The target is an Hpt domain-containing protein from Gammaproteobacteria.

Target sequence: MTELSPRAQVLQAQLLRRYLDSIPEKLTQLADAWAVVQASAWSADSLARLKTPVHRLAGSAGSYGLEEVGLAARTLDASLKVSGPTPEQQDEIEQQLETLLCALAVAQKKT

Starting nanobody, numbered sequentially along its chain: QVQLVESGGGLVQPGRSLRLSCAASGYTISDRIMAWYRQAPGKQRELVASILPVDYTQYADSVKGRFTISRDNGKNTVYLQMNSLKPEDTAVYYCNVGLRNYWGQGTQVTVSS

A model of the two together, with the target as the first chain:
Amino acid sequence: MTELSPRAQVLQAQLLRRYLDSIPEKLTQLADAWAVVQASAWSADSLARLKTPVHRLAGSAGSYGLEEVGLAARTLDASLKVSGPTPEQQDEIEQQLETLLCALAVAQKKT
Amino acid sequence: QVQLVESGGGLVQPGRSLRLSCAASGYTISDRIMAWYRQAPGKQRELVASILPVDYTQYADSVKGRFTISRDNGKNTVYLQMNSLKPEDTAVYYCNVGLRNYWGQGTQVTVSS
């Protein structure tokens, strides 16, 4: 593995910092989307709205070295493919969302 | 089986304070999301405050600066300190763990002149 140049290392650190600084907004977006899932009794529209920010995290977090966030987001993203989840699937989604939110909070605290 | 027991509600005048407690049994709260919700008559249940591991907290806009969520892992208990209470804070307050759809009896808070 060739080392990054000093300039590339600085840019990468700046991009990581901006990503970490966005975590409070990401947490708010997820909490708001989850509130709609609860209020709508798991409607398909509300699940689709929750999936959007989860999918973005699944695609982006690994690029910033946030492996626990990435894994949690990919796991939840896969579970959110179902329409009309059963009570058992709802339990899994609740647990996976809790895992994702906790991973985001931990990543934020590291800064 | 999770059991959550809310307490500390009451009737108070506007501007006063109350402290709600939620004692958990059947498991440990230290690595879970804990939250307070409230439901006023004729309204949907709404999130008031949450506390995540590493003590990351979030608040509804209507209570920011007035309410503080905290926990004591040694007592396996979550608190909601409610200052500068307003009539619109009148509701039954519920404790929640892990985003689960489980609701106890709650504790009534009434803010009235």

All structures and binding outcomes here are computed predictions, not assay results.

The first candidate has tyrosine in place of Leu52, leucine in place of Gln58 and valine in place of Leu99. On the target, Leu101 and Ala105 meet the old Leu52; Leu27, Thr28 and Ala31 graze Gln58; and Trp34, Leu97 and Glu98 meet Leu99. Here the edits raise predicted binding, and the candidate becomes the working design. Tyr52 additionally reaches target Leu27 and Cys102, and Leu58 rests on target Pro24 and Leu27. Val99 keeps target Glu98 and hydrogen-bonds through its backbone to Trp34. Broader nonpolar contact may explain the gain, though no edit can take sole credit.

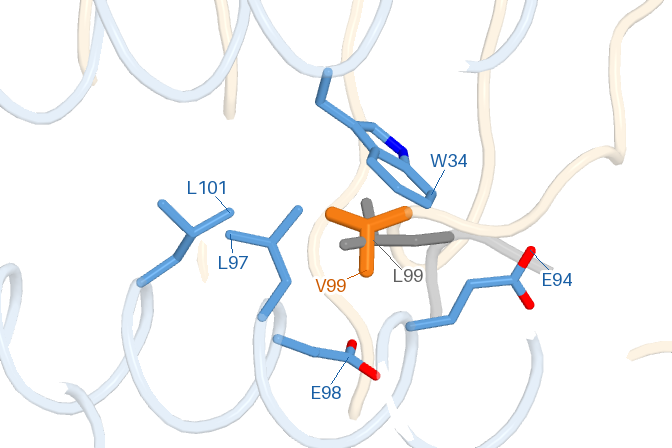
Valine (orange) in place of Leu99 (gray), with target Trp34, Leu97 and Glu98 (blue). Only one of the repeated predictions is pictured each time, with dashes for its possible hydrogen bonds; a bond that most other predictions lack is treated as absent in the text.

The next candidate has asparagine in place of Tyr52, which spans target Leu27, Leu101, Cys102 and Ala105. Judged against the working design, the edit confers greatly diminished predicted binding. Of that patch, Asn52 touches only Ala105, probably because a short, polar amide covers a hydrophobic surface poorly.

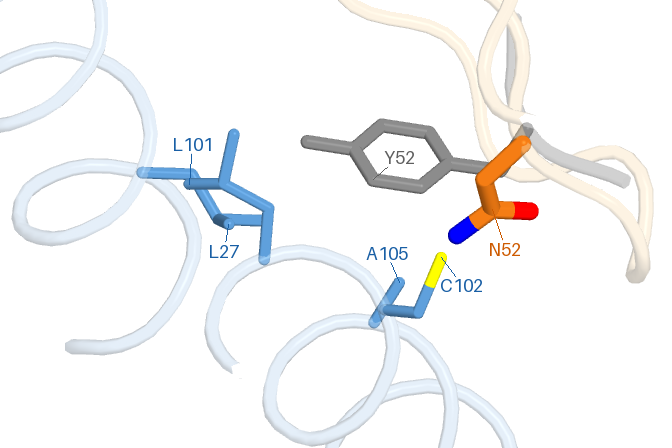
Asparagine in place of Tyr52, with target Leu27, Leu101, Cys102 and Ala105.

Isoleucine is tried in place of Leu58, which lies against target Pro24 and Leu27. This binder is expected to bind far less avidly than the working design. Ile58 keeps target Leu27 but loses Pro24. Since the side chains are isomers, shape is the likely cause: isoleucine branches closer to the backbone.

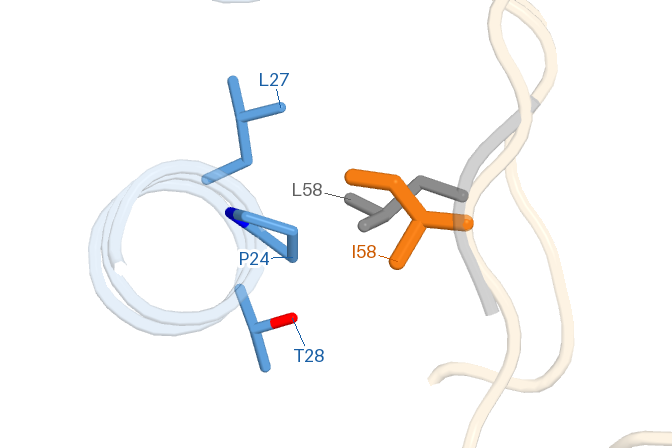
Isoleucine in place of Leu58, with target Pro24, Leu27 and Thr28.

Phenylalanine in place of Leu58 alters the same contact with target Pro24 and Leu27. What this variant does to modelled binding is reduce it sharply from that of the working design. Phe58 finds no lasting partner and the binder shifts, suggesting that the ring does not fit where leucine does.

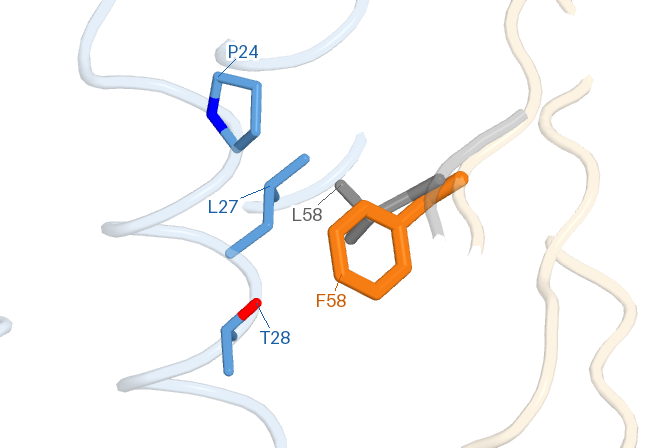
Phenylalanine in place of Leu58, with target Pro24, Leu27 and Thr28.

Next comes isoleucine in place of Tyr52, the ring covering target Leu27, Leu101, Cys102 and Ala105. In predicted binding, the edit makes the binder inferior to the working design. Ile52 holds the patch except for Leu101. A smaller hydrophobic group apparently does part of the ring's job, and more of it than asparagine does.

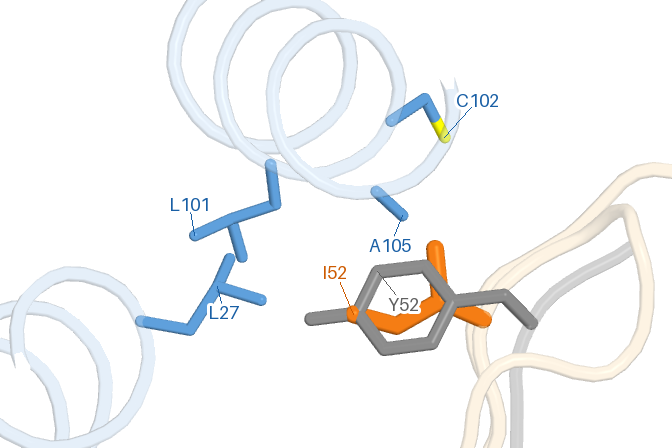
Isoleucine in place of Tyr52, with target Leu27, Leu101, Cys102 and Ala105.

Another candidate combines glutamate in place of Asp55, isoleucine in place of Tyr56 and isoleucine in place of Leu58. Asp55 forms a salt bridge and backbone hydrogen bond with target Lys109, Tyr56 touches target Leu27, Ala105 and Gln108, and Leu58 meets target Pro24 and Leu27. Here the edits lower computed binding. The binder docks differently, with Glu55 disengaged, Ile56 on target Leu27 and Ala31, and Ile58 on target Ala31, Asp32 and Ala35. Ile58, unfavorable alone, plausibly contributes.

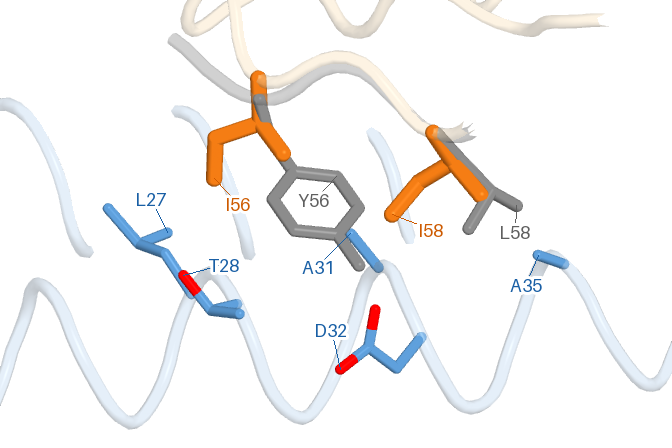
Isoleucines in place of Tyr56 and Leu58, with target Leu27, Ala31, Asp32 and Ala35 and the old binder overlaid on the new pose.

Leucine is then put in place of Gly98, which only brushes the target's Glu98. Judged against the working design, the edit confers improved predicted binding, and it is carried forward. The backbones of Leu98 and Val99 gain hydrogen bonds to target Trp34 and Gln38, respectively, although binder Ile33 and Tyr37 lose hydrogen bonds. Replacing flexible glycine may steady this loop, CDR3, against the target helix.

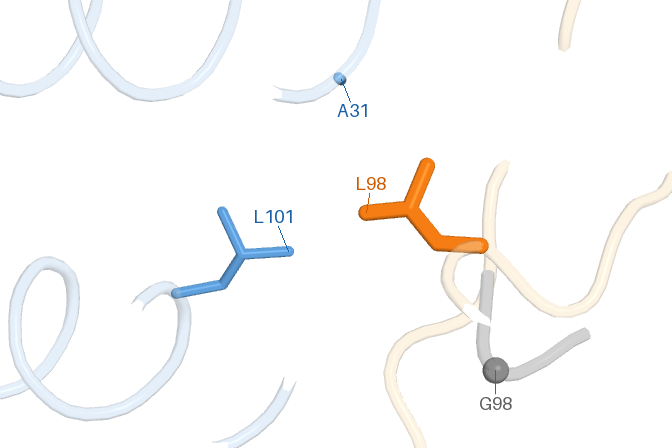
Leucine in place of Gly98, with target Ala31 and Leu101 and the old binder overlaid on the new pose.

The following candidate has tyrosine in place of Val54, which touches target Val106 and makes a backbone hydrogen bond to Lys109. It is expected to bind about as avidly as the working design, and is not kept. Tyr54 loses the Val106 contact but retains the bond, so the backbone may matter more here than the side chain.

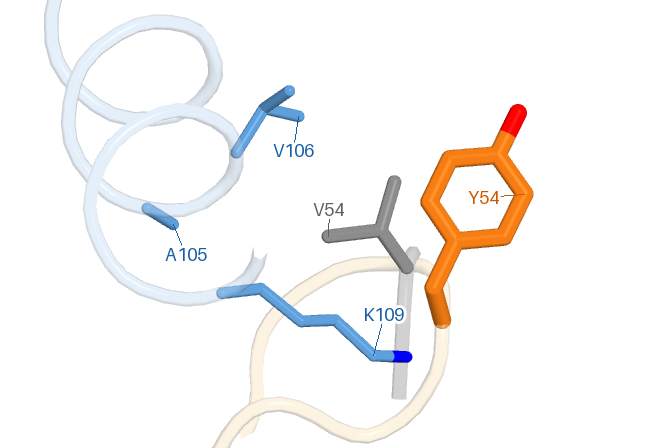
Tyrosine in place of Val54, with target Ala105, Val106 and Lys109.

Leucine returns in place of Val99, which contacts target Glu94 and Glu98 and bonds through its backbone to Trp34 and Gln38. The predicted effect, relative to the working design, is reduced binding. Leu99 lies against target Trp34, Leu97, Glu98 and Leu101, but its bond to Gln38 disappears, as does that from binder Leu98 to Trp34. The extra packing seems to come at the expense of the loop's hydrogen bonds.

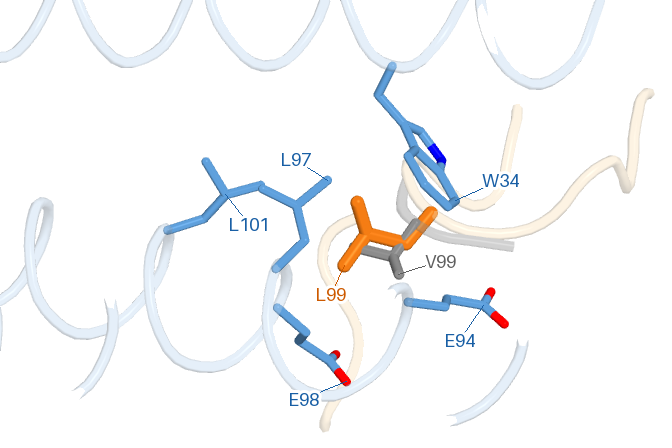
Leucine in place of Val99, with target Trp34, Leu97, Glu98 and Leu101.

Valine in place of Ile33, phenylalanine in place of Leu98 and isoleucine in place of Val99 arrive together. Ile33 sits on target Leu101 and Cys102, while Leu98 and Val99 both bond to target Trp34, with Val99 also reaching Gln38, Glu94 and Glu98. In modelled binding, this candidate is inferior to the working design. Phe98 adds contact with target Ala31, Gln38 and Leu101, and Ile99 with Leu97, but Val33 hardly reaches the target. That retreat may outweigh the additions, though the edits are not separated.

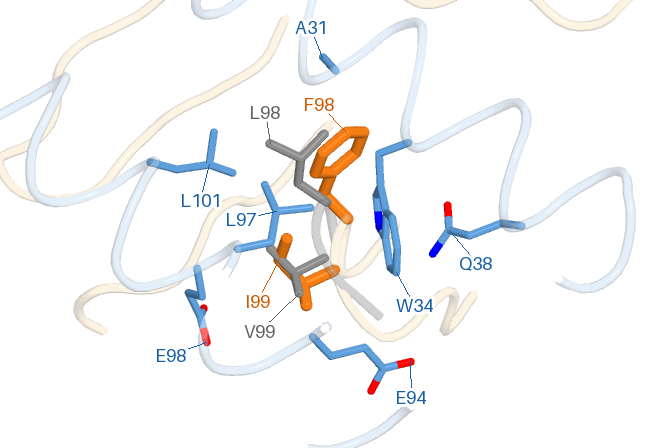
Isoleucine in place of Val99 and phenylalanine in place of Leu98, with target Ala31, Trp34, Gln38 and Leu97.

The next candidate has glutamate in place of Arg32, valine in place of Pro53 and isoleucine in place of Val99. Arg32 forms a salt bridge with target Glu98, Pro53 touches target Cys102, and Val99 meets target Trp34, Gln38, Glu94 and Glu98. Here predicted binding holds roughly steady, and the working design stands. Glu32 puts a like charge near target Glu98 and Val53 disengages, while Ile99 adds target Leu97. Either the losses are minor or gains offset them.

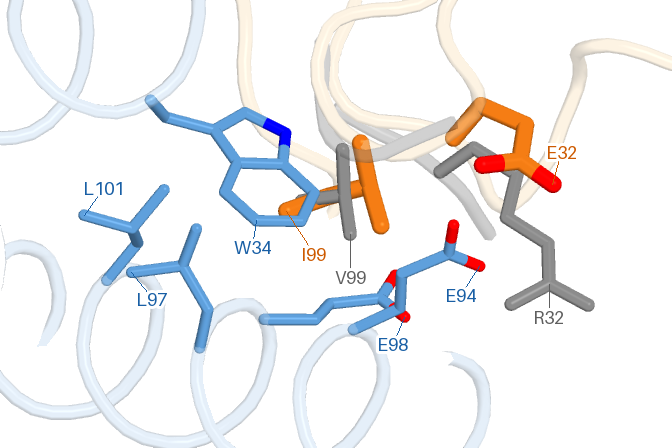
Isoleucine in place of Val99 and glutamate in place of Arg32, with target Trp34, Leu97 and Glu98.

Lysine is tried in place of Ile33, the partner of target Leu101 and Cys102. Judged against the working design, it confers much weaker computed binding. Lys33 makes no stable contact, and binder Tyr52 loses target Cys102. The cost of burying a charge on this nonpolar patch is the likely reason.

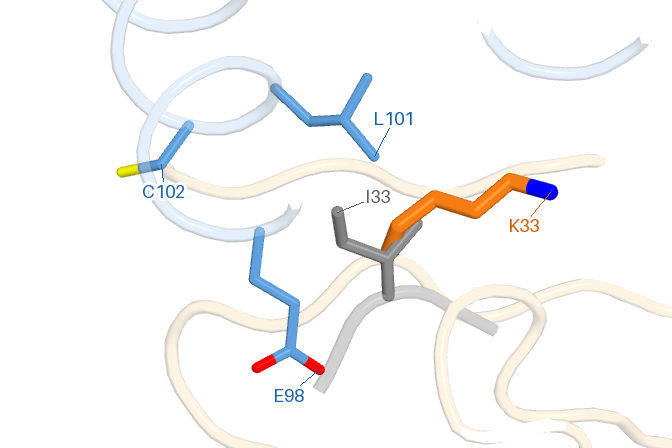
Lysine in place of Ile33, with target Glu98, Leu101 and Cys102.

Asparagine in place of Asp31 changes a residue that just skims target Glu98. This binder is predicted to bind about as avidly as the working design, and is not adopted. Asn31 remains equally marginal, probably too peripheral for the lost charge to matter.

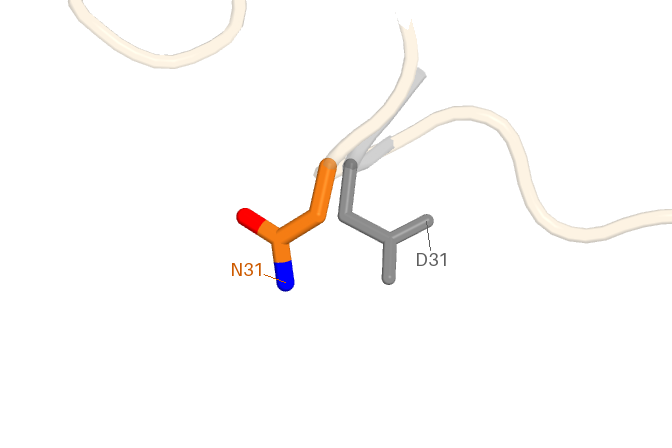
Asparagine in place of Asp31, with no target residue near enough to draw.

Glutamine goes in place of Arg100, which forms salt bridges with target Asp91 and Glu94. What this does to predicted binding is improve it, and the edit joins the working design. Gln100 hydrogen-bonds to target Glu98, and binder Asn101 takes over from Val99 in bonding to target Gln38. Exposed salt bridges often yield little net energy, so the neutral bonds may be a favorable trade.

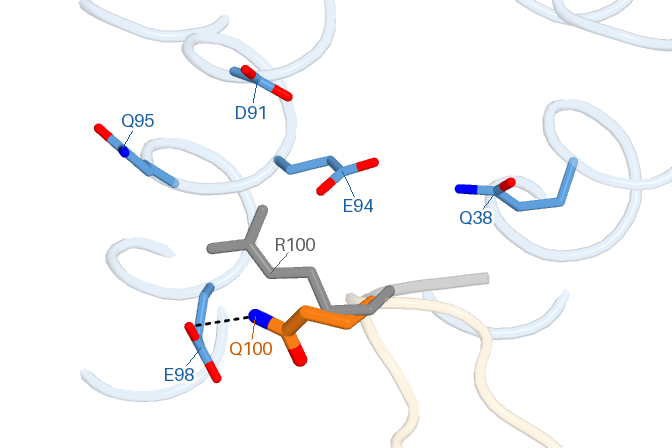
Glutamine in place of Arg100, with target Gln38, Asp91, Glu94 and Glu98.

Another candidate carries phenylalanine in place of both Ile33 and Leu58, with isoleucine in place of Val99. Ile33 touches target Leu101 and Cys102, Leu58 target Pro24 and Leu27, and Val99 target Trp34, Glu94 and Glu98. In predicted binding, the edits make the binder far inferior to the working design. Its placement is too uncertain for contacts to explain the result, though Phe58 is a suspect, given its effect alone.

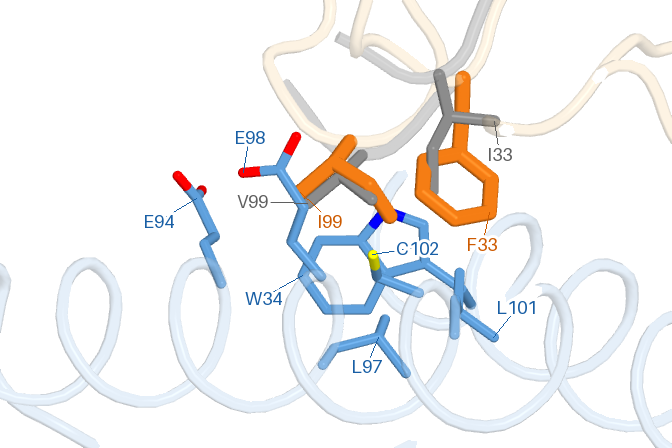
Isoleucine in place of Val99 and phenylalanine in place of Ile33, with target Trp34, Glu98, Leu101 and Cys102.

Arginine in place of Pro53, isoleucine in place of Val54 and histidine in place of Tyr56 all fall in CDR2. Pro53 meets target Cys102, Val54 target Val106 and Lys109, and Tyr56 target Leu27, Ala105 and Gln108. Here the edits lower modelled binding. Arg53 keeps target Cys102, Ile54 loses its hold, and His56 lies on target Ala105, Val106 and Lys109. Leaving target Leu27 may contribute, as may the loss of CDR3 hydrogen bonds from Leu98 and Asn101.

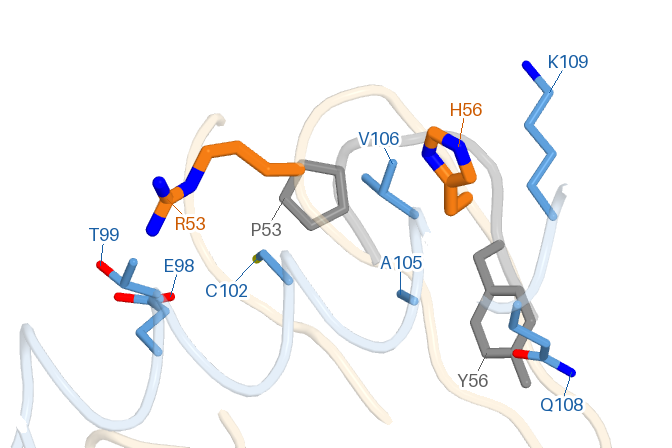
Histidine in place of Tyr56 and arginine in place of Pro53, with target Cys102, Ala105, Val106 and Lys109.

Leucine returns in place of Tyr52, which still covers target Leu27, Leu101, Cys102 and Ala105. Judged against the working design, the reversal confers diminished predicted binding. Leu52 touches only target Leu101, supporting the inference that the ring's breadth matters.

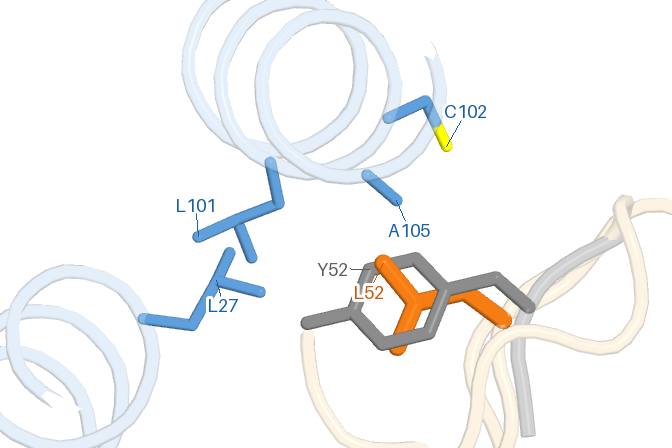
Leucine in place of Tyr52, with target Leu27, Leu101, Cys102 and Ala105.

The best design overall carries Tyr52, Leu58, Leu98, Val99 and Gln100. It is predicted to bind far better than the starting nanobody, with a confidently modelled interface.

Final sequence: QVQLVESGGGLVQPGRSLRLSCAASGYTISDRIMAWYRQAPGKQRELVASIYPVDYTLYADSVKGRFTISRDNGKNTVYLQMNSLKPEDTAVYYCNVLVQNYWGQGTQVTVSS

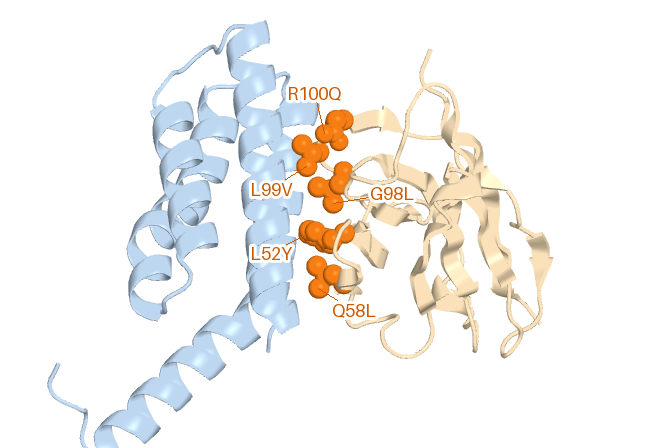
The final complex, with the target pale blue, the binder pale orange and side chains that differ from the start as orange spheres.

The predictions favor a binder that covers the nonpolar helical surface around target Leu27, Leu101, Cys102 and Ala105 with closely fitting side chains. That means a broad ring at binder position 52, leucine at 58 and a hydrophobic residue such as isoleucine at 33. Tyr56 shares this surface, though it is never edited alone. In CDR3, they favor leucine over glycine at 98, valine over leucine at 99 and glutamine over arginine at 100, with the loop hydrogen-bonded to target Trp34, Gln38 and Glu98.

They disfavor smaller side chains at binder position 52, especially polar asparagine, as well as isoleucine or phenylalanine at 58 and lysine at 33. Positions 31 and 54 tolerate the single edits tried. On this target, predicted binding appears to depend more on matching shape and preserving the loop's hydrogen bonds than on extra bulk or salt bridges.